# Fitting a minibinder to a SnoaL-like domain

How does a small protein grip a surface that mixes aromatic rings, small hydrophobic side chains, exposed backbone and an acidic group? The nonpolar parts need close company, while any polar group taken out of water needs a new partner. That was the problem posed by a helix and its neighboring loops on our target, a SnoaL-like domain-containing protein from Actinomycetes.

The target sequence was: MSEEREVQEVLARYVRATDARDGKAQGALFTHDAIVRVHTRTGPGSHEPFGEPLIGGAAVEYAVTHFMEPHPEGGFSHHTTSDHIIEVDGDRAHLNAQFIVFRVRAGRRPETGRPEGAPGAQGTVEPYESGYYDTDLRRIDGEWKIVRHDVLLDMPMAVPGV

The starting minibinder, 79 residues long, was: MNEKQRRNLDIIIAALKRLYPDVEIEVKDKGGPLLVVPSEIEGRAVAIMINEDGKVSYVQAPKELTEEVKRKVREADAN

Computed backbone of the complex, before any changes:
């Protein structure tokens, strides 16, 4: 596995942990002093920070475990990433990726017959969030860990302003 | 808990009590980081974490609280 593929794997595990609401899995990807910031777009090529940064994998784990809303019944999300730009230099790496989040709402299983025109699955999948990840990593004890993670949202946070 | 963590913990507890006099506060040691969990503030859950190097993270904390804690920590660091 190339080093670039190993670095990309960290982001893949990051987004899978978000969708699973798995704070322990996500927090383990970060160093103890990693800096995580959320930003919102203010114009072409510009963003402003939202709130205070999280510092360290323990803070990330706590935030995901206790502050993310559980998925509603029949609901799920898929954080998807694309157009990864990865640079590896020794034990340091930089990763930038686009992301789009899809919201899943499962439909009900029909009680009688197959609905006309239905595919094999019932429900909806719709995009509702997008942005970029801008991430620095270090290789520590044979593992790539996140040391800086900027989430650059294309839209405001779903939390009241401060 | 090291001295910087204890100092910053005292700052956080004082700010919480000053701004939210009826708040209940639980402090948990996470094997290095300290976790400060007040009762709900303005209808939302809040958490504050103090790393071993004394740096403070905030989850859903009101701006009034974060600004006071940051100011007090900054003042304390200047001594």
């Amino acid at each position: 596995m190339s080093e670039e593929r190993e670095v990309q794997e960290v982001l893949a595990r990051y987004v899978r942990a978000t969708d699973a609401r798995d704070g322990k899995a996500q927090g383990a990807l970060f160093t103890h002093d990693a800096i995580v910031r959320v930003h919102t777009r203010t114009g072409p090529g510009s963003h402003e920070p939202f709130g205070e940064p999280l510092i360290g994998g323990a803070a990330v784990e706590y935030a995901v475990t206790h502050f993310m809303e559980p998925h509603p019944e029949g609901g799920f999300s898929h954080h998807t990433t694309s157009d990864h730009i990865i640079e590896v230099d020794g034990d340091r790496a930089h990763l930038n990726a686009q992301f789009i989040v899809f919201r899943v709402r499962a439909g009900r299983r029909p009680e009688t017959g197959r609905p006309e025109g239905a595919p094999g699955a019932q429900g909806t999948v719709e995009p509702y969030e997008s942005g970029y990840y801008d991430t620095d990593l270090r290789r520590i004890d044979g593992e790539w860990k996140i040391v800086r993670h900027d989430v650059l949202l294309d839209m405001p946070m779903a939390v009241p302003g401060v | 808990m090291n001295e910087k963590q204890r100092r910053n913990l005292d700052i956080i507890i004082a700010a919480l009590k000053r701004l939210y006099p009826d708040v209940e506060i639980e402090v948990k040691d996470k094997g290095g980081p300290l976790l400060v969990v007040p009762s709900e503030i303005e209808g939302r859950a809040v958490a504050i974490m103090i790393n071993e190097d004394g740096k403070v993270s905030y989850v859903q904390a009101p701006k009034e609280l974060t600004e006071e804690v940051k100011r007090k920590v900054r003042e304390a660091d200047a001594n």

Every structure and outcome here was computed rather than measured, so statements about binding are predictions based on how a model judged the interface.

At the start, the binder laid its strands against the target helix bearing Tyr62 and Phe67, and against the target loop running from Glu52 to Ile55. Each design was made from the current lead, meaning the best sequence up to that point, and every replacement was in the binder.

## The strands facing the target helix

The first design combined Pro33Phe/Ala47Met/Tyr58Met, and predicted binding was reduced. In the starting binder, Pro33 sat in a loop grazing target Ala58. Ala47, on the third strand, lay against target Tyr62 and Phe67, and Tyr58, on the fourth, rested on target Glu52. The model could not place the variant reliably, so there were no new contacts to read. Methionine may have crowded the two aromatic rings, but the three replacements could not be judged separately.

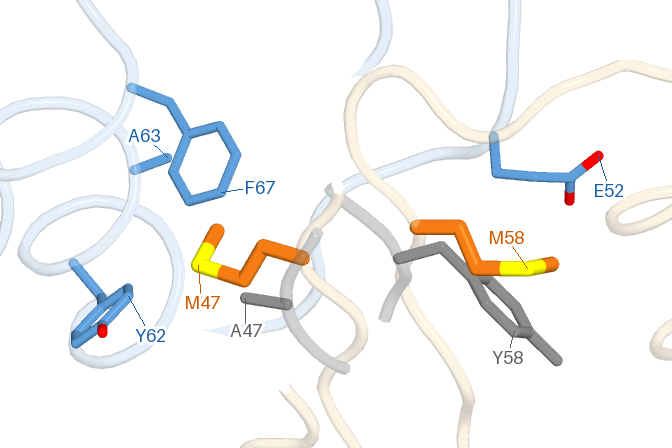
Ala47Met and Tyr58Met near target Glu52, Tyr62 and Phe67, with old side chains gray, new ones orange and target residues blue. Throughout, dashed lines are the polar contacts of just the one model drawn; the discussion ignores those that don't recur across predictions.

Val46Thr/Tyr58Lys/Lys63Leu was also disfavored by the calculation. Binder Val46, in a loop, and Lys63, in the second helix, had only brushed target Phe67 and Val162, respectively. A lysine at binder position 58 might seem a natural partner for target Glu52, but it meant giving up a broad ring, and no dependable arrangement of the complex emerged. Both designs had removed Tyr58, which hinted at a role for it without isolating one. The starting sequence remained the current lead.

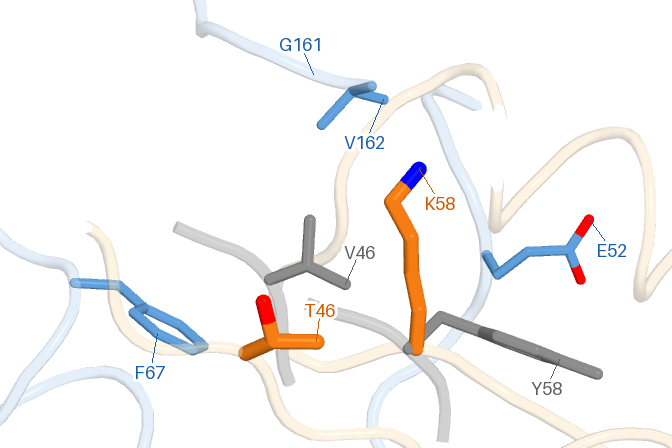
Tyr58Lys and Val46Thr, shown with target Glu52, Phe67 and Val162.

With Val59Phe, the modelled interface improved greatly. From the fourth strand, valine had reached only target Phe67. Phenylalanine kept that contact and spread across target Leu54, Ala59, Tyr62 and Ala63, plausibly filling a hydrophobic space between loop and helix. Elsewhere, binder Asp53 gained a hydrogen bond to target His32, while binder Ala45 eased away from target Phe67. This design became the current lead.

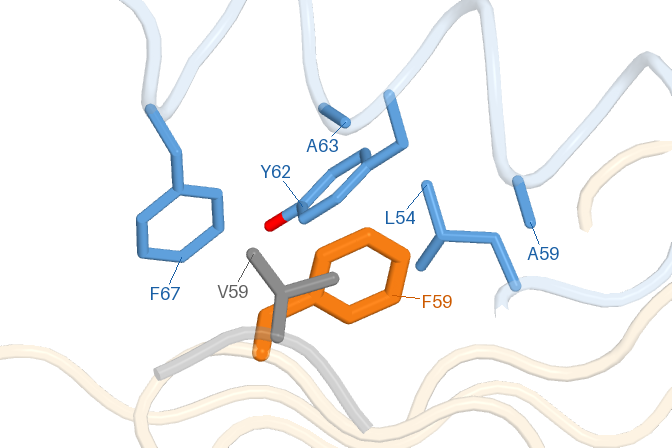
Val59Phe among target Leu54, Ala59, Tyr62, Ala63 and Phe67.

Ala47Ser made the design far less likely to bind, by the model. The alanine methyl had been tucked against target Tyr62 and Phe67, and with serine the binder had no trustworthy placement. The difference was a single hydroxyl group. A likely explanation was the cost of stripping water from that hydroxyl between two rings without giving it a good hydrogen bond in return.

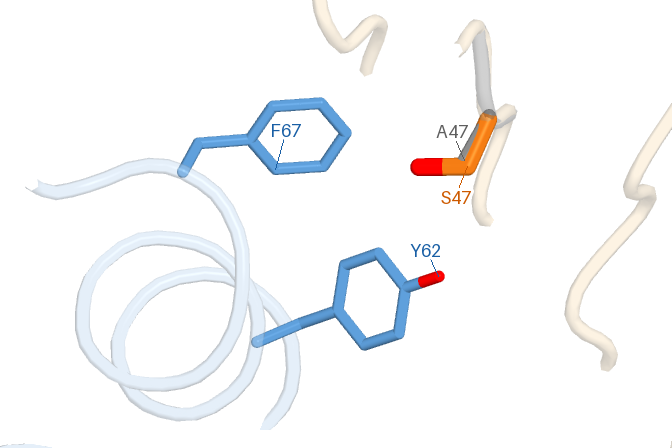
Ala47Ser laid onto the earlier design's pose, beside target Tyr62 and Phe67.

## The loop before the third strand, and the adjoining sheet

Next came Ala45Lys, and predicted binding was improved. Alanine in this binder loop had been only just in reach of target Phe67. Lysine lay against that ring and made a hydrogen bond to the backbone of target His66. Its chemistry seemed to suit the spot, with a hydrocarbon stem for the aromatic surface and an amino tip able to donate to a carbonyl. Lys45 joined Phe59 in the current lead.

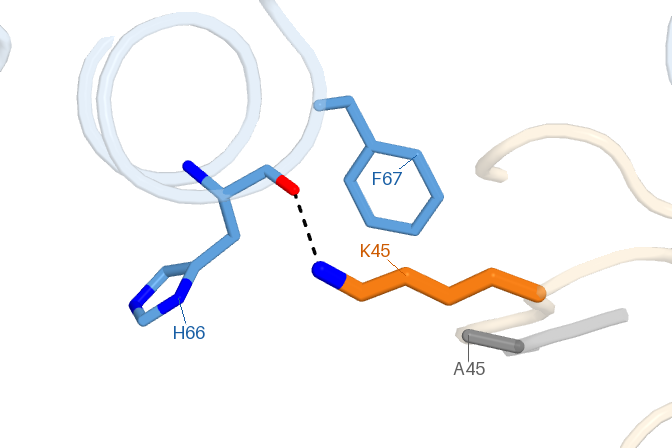
Ala45Lys with target His66 and Phe67.

Val56Leu left predicted binding essentially unchanged. This fourth-strand valine had skimmed target Ile55, and leucine added only an equally faint contact with target Pro53. The extra carbon apparently found little to cover, and the current lead kept its valine.

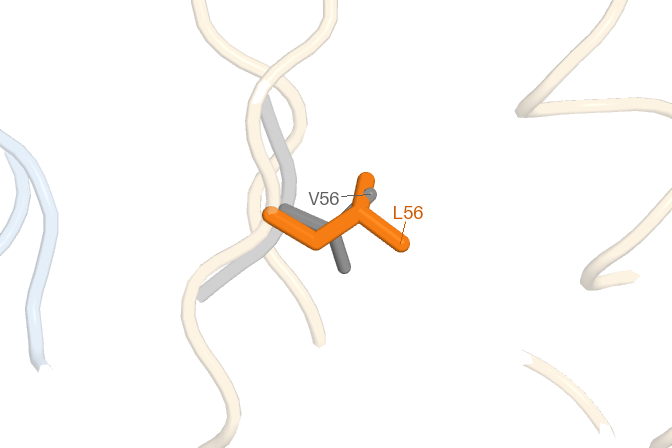
Val56Leu, with no target residue close enough to be drawn.

For Ala47Leu/Phe59Ile/Lys70Val, the modelled interface deteriorated sharply. The design enlarged the alanine beside target Tyr62 and Phe67 and took away the binder ring that spanned loop and helix. It also removed the second-helix lysine that had formed a salt bridge with target Glu52. Any of these could have mattered, and without a credible bound structure their effects could not be told apart.

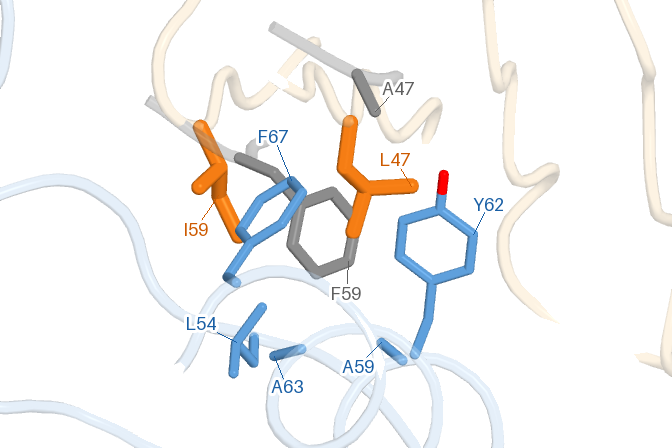
Phe59Ile and Ala47Leu facing target Leu54, Ala59, Tyr62, Ala63 and Phe67.

The calculation was indifferent to Lys55Met. On the fourth strand, lysine and methionine both leaned against target Ile55. That suggested the contact used the nonpolar part of the side chain and had no need of a charge. The replacement was not carried forward.

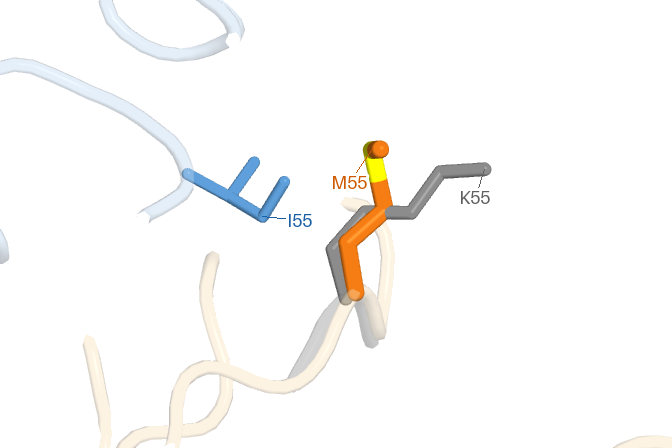
Lys55Met next to target Ile55.

When Phe59Ile was tried alone, predicted binding stayed about the same. Isoleucine kept contact with target Ala63 and Phe67 but gave up target Leu54, Ala59 and Tyr62. Binder Asn51 gained a hydrogen bond to the backbone of target Ile55, while binder Asp53 lost its bond to target His32.

So an aromatic ring was not required here, at least with binder Lys45 present. Perhaps a hydrophobic side chain somewhat larger than valine was enough, or the new backbone bond compensated. The result also pointed toward Ala47Leu, Lys70Val or the combination as the trouble in the earlier triple replacement. Phe59 stayed in the current lead.

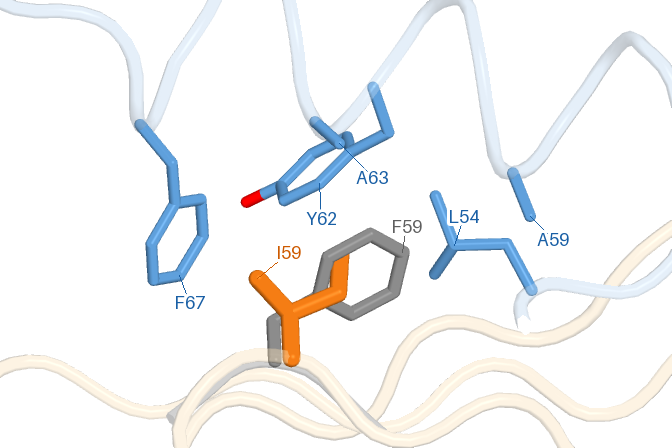
Phe59Ile surrounded by target Leu54, Ala59, Tyr62, Ala63 and Phe67.

Lys45Ser was less likely to bind, by the model. Serine lost the hydrogen bond to the backbone of target His66 and kept only a glancing contact with target Phe67. Like alanine, it seemed too short for this loop position, and being polar did not make up for the lack of reach.

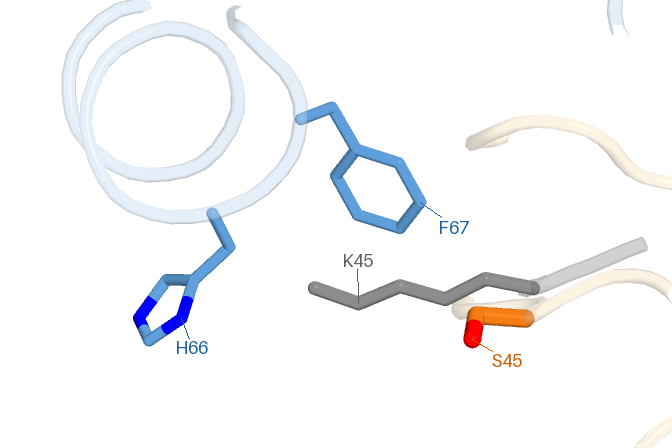
Lys45Ser alongside target His66 and Phe67.

## The sheet across target Ile55 and Tyr62

Ala47Ile/Met49Tyr/Gln60Val was strongly disfavored by the calculation. Binder Met49, on the third strand, had covered target Ala58, Ala59 and Tyr62. Binder Ala47 and the loop residue Gln60 had both met target Phe67. The variant yielded no reliable complex. A branched isoleucine and a rigid tyrosine may have been hard to fit against the helix, although neither was tested alone and the loss of glutamine could have contributed.

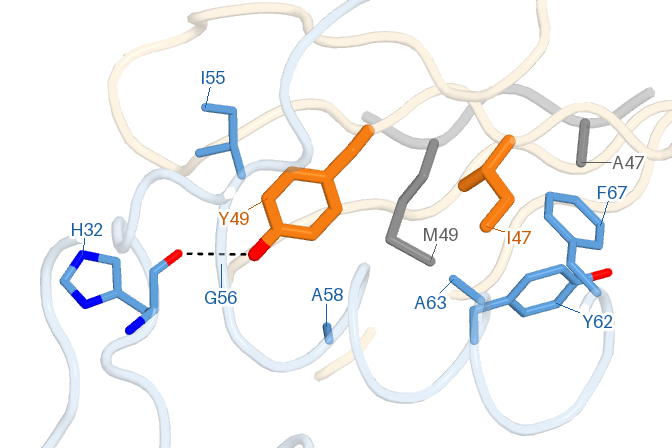
Met49Tyr and Ala47Ile, with target residues including Ile55, Ala58, Tyr62 and Phe67.

With Leu35Val/Lys55Ala/Val56Leu, the modelled interface improved. On the second strand, Val35 met target Tyr62 as leucine had. On the fourth, Ala55 preserved the contact with target Ile55, and Leu56 lightly touched target Pro53 and Ile55. Binder Asn51 gained the hydrogen bond to the backbone of target Ile55, and binder Asp53 lost its bond to target His32.

Smaller side chains at binder positions 35 and 55 may have let the sheet settle better, but the contacts did not clearly explain the gain. The same exchange of hydrogen bonds had brought no net benefit with Phe59Ile, and Val56Leu alone had been neutral. All three replacements passed together into the current lead.

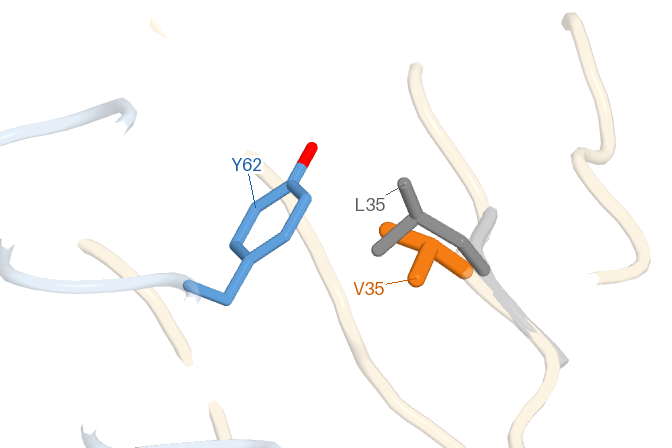
Leu35Val beside target Tyr62.

After Pro33Glu/Met49Ser/Leu56Val, predicted binding was greatly reduced. Binder Pro33 and Leu56 had made only marginal contacts, whereas Met49 had stretched over target Ala58, Ala59 and Tyr62. The model found no convincing way to seat this variant. Exchanging a long nonpolar side chain for a short polar one was the most plausible cause, though the new charge at binder position 33 could not be excluded.

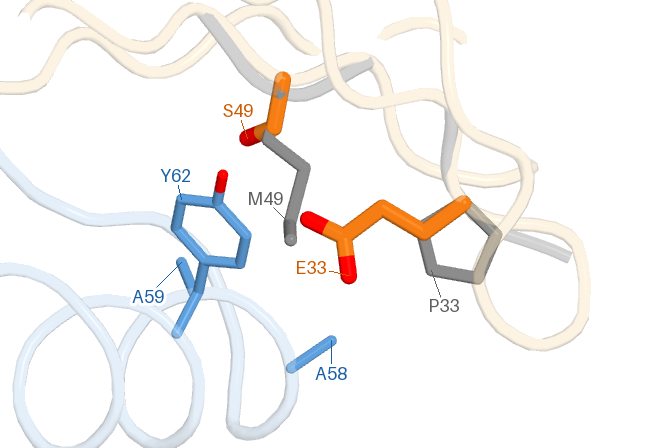
Met49Ser and Pro33Glu laid onto the earlier design's pose, near target Ala58, Ala59 and Tyr62.

Asn51Arg caused the modelled interface to deteriorate. The third-strand asparagine had been hydrogen bonded to the backbone of target Ile55. Arginine bonded instead to the backbone of target His32 and lay along target His32, Asp33 and Ile55. Touching more of the target did not help, possibly because a compact, well-placed bond had been traded for one that required ordering a long, flexible side chain. Asn51 was retained.

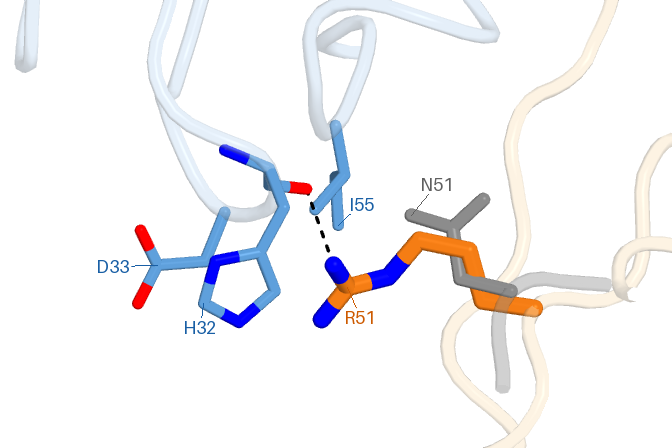
Asn51Arg with target His32, Asp33 and Ile55.

## The second helix and the rim

Thr66Val was neither favored nor disfavored by the calculation. From the binder's second helix, both side chains rested against target Glu52. Valine has nearly the shape of threonine, with a methyl in place of the hydroxyl, so that hydroxyl appeared to contribute little. The current lead stood.

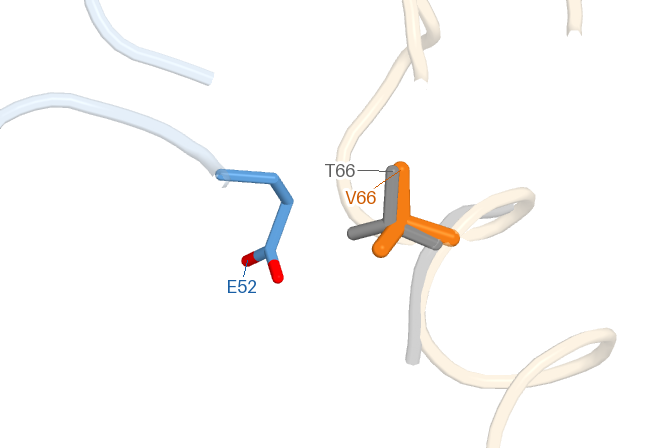
Thr66Val next to target Glu52.

With Val37Thr, predicted binding was effectively unchanged. This second-strand position stayed at the fringe of target Tyr62 with either residue. A hydroxyl was tolerated here, in contrast to binder position 47, probably because it was not pressed against the aromatic surface. Valine was kept.

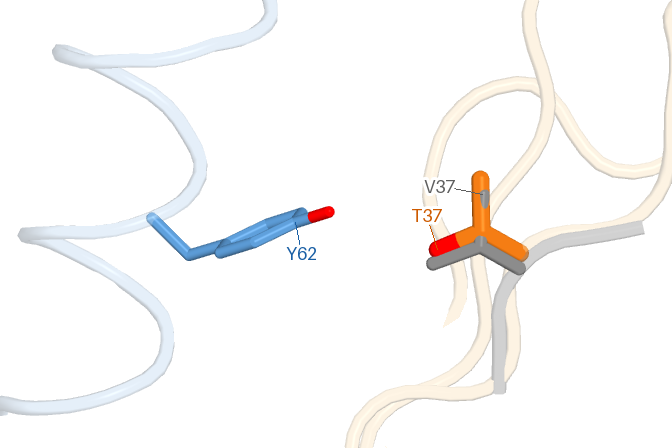
Val37Thr near target Tyr62.

Thr66Ser was about as likely to bind as the current lead, by the model. The smaller serine loosened the contact with target Glu52, while binder Lys63 came to rest on target Val162. Threonine, valine and serine had all fared alike, suggesting an undemanding position, and threonine stayed.

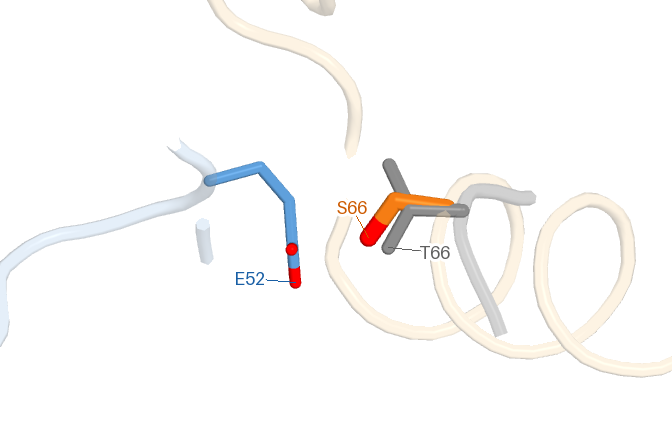
Thr66Ser shown with target Glu52.

For Arg44Thr, the modelled interface held steady. The arginine, in a binder loop, had made only slight contact with target Val159, Pro160 and Val162. Threonine had no persistent partner, and binder Lys63 again settled against target Val162. The arginine's contacts appeared dispensable, but the replacement offered no gain and was not adopted.

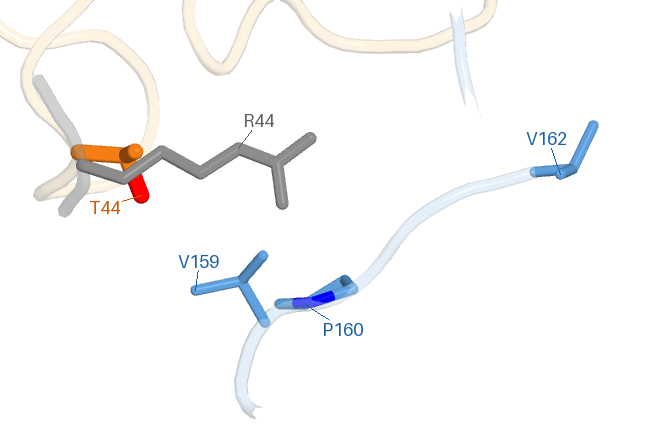
Arg44Thr with target Val159, Pro160 and Val162.

## The whole interface

The best design overall was the one produced by Leu35Val/Lys55Ala/Val56Leu, which also carried Val59Phe and Ala45Lys. Its predicted binding was greatly improved over the start, and the model was confident of its interface.

Its sequence was: MNEKQRRNLDIIIAALKRLYPDVEIEVKDKGGPLVVVPSEIEGRKVAIMINEDGALSYFQAPKELTEEVKRKVREADAN

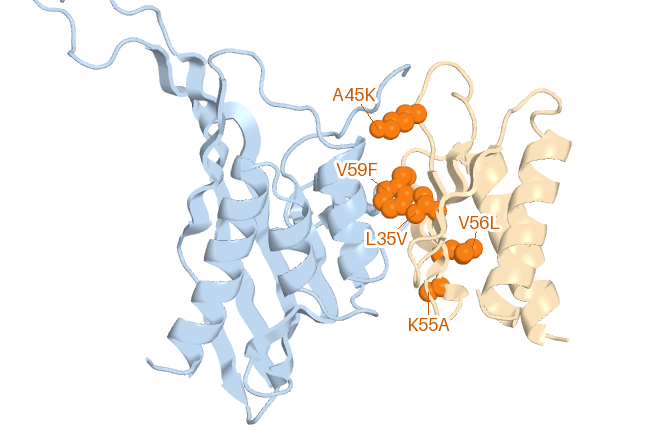
The whole final complex, with the target pale blue, the binder pale orange and side chains that differ from the start as orange spheres.

What, then, did this target want? The predictions favored a closely fitted hydrophobic face against the helix bearing target Tyr62 and Phe67. On the binder, that meant a small alanine at 47 and a hydrophobic residue larger than valine at 59, where phenylalanine and isoleucine performed similarly. Flexible Met49 also belonged to this face, although it was only replaced in combinations. Smaller side chains at 35 and 55 were favored as part of a group with Leu56.

Around that face, the predictions favored polar side chains of the length needed to reach target backbone: binder Lys45 to target His66, and binder Asn51 to target Ile55. Binder Ser57 also bonded to the backbone of target Ile55 but was never varied. The best design kept binder Tyr58 and Lys70 against target Glu52, and binder Gln60 against target Phe67, though their individual worth was not isolated. Binder positions 37, 44 and 66 tolerated the replacements tried.

The calculation disfavored serine at binder position 47, a short side chain at 45 and arginine at 51. With less certainty about the cause, it also disfavored every combination that enlarged Ala47 or replaced Met49 or Tyr58.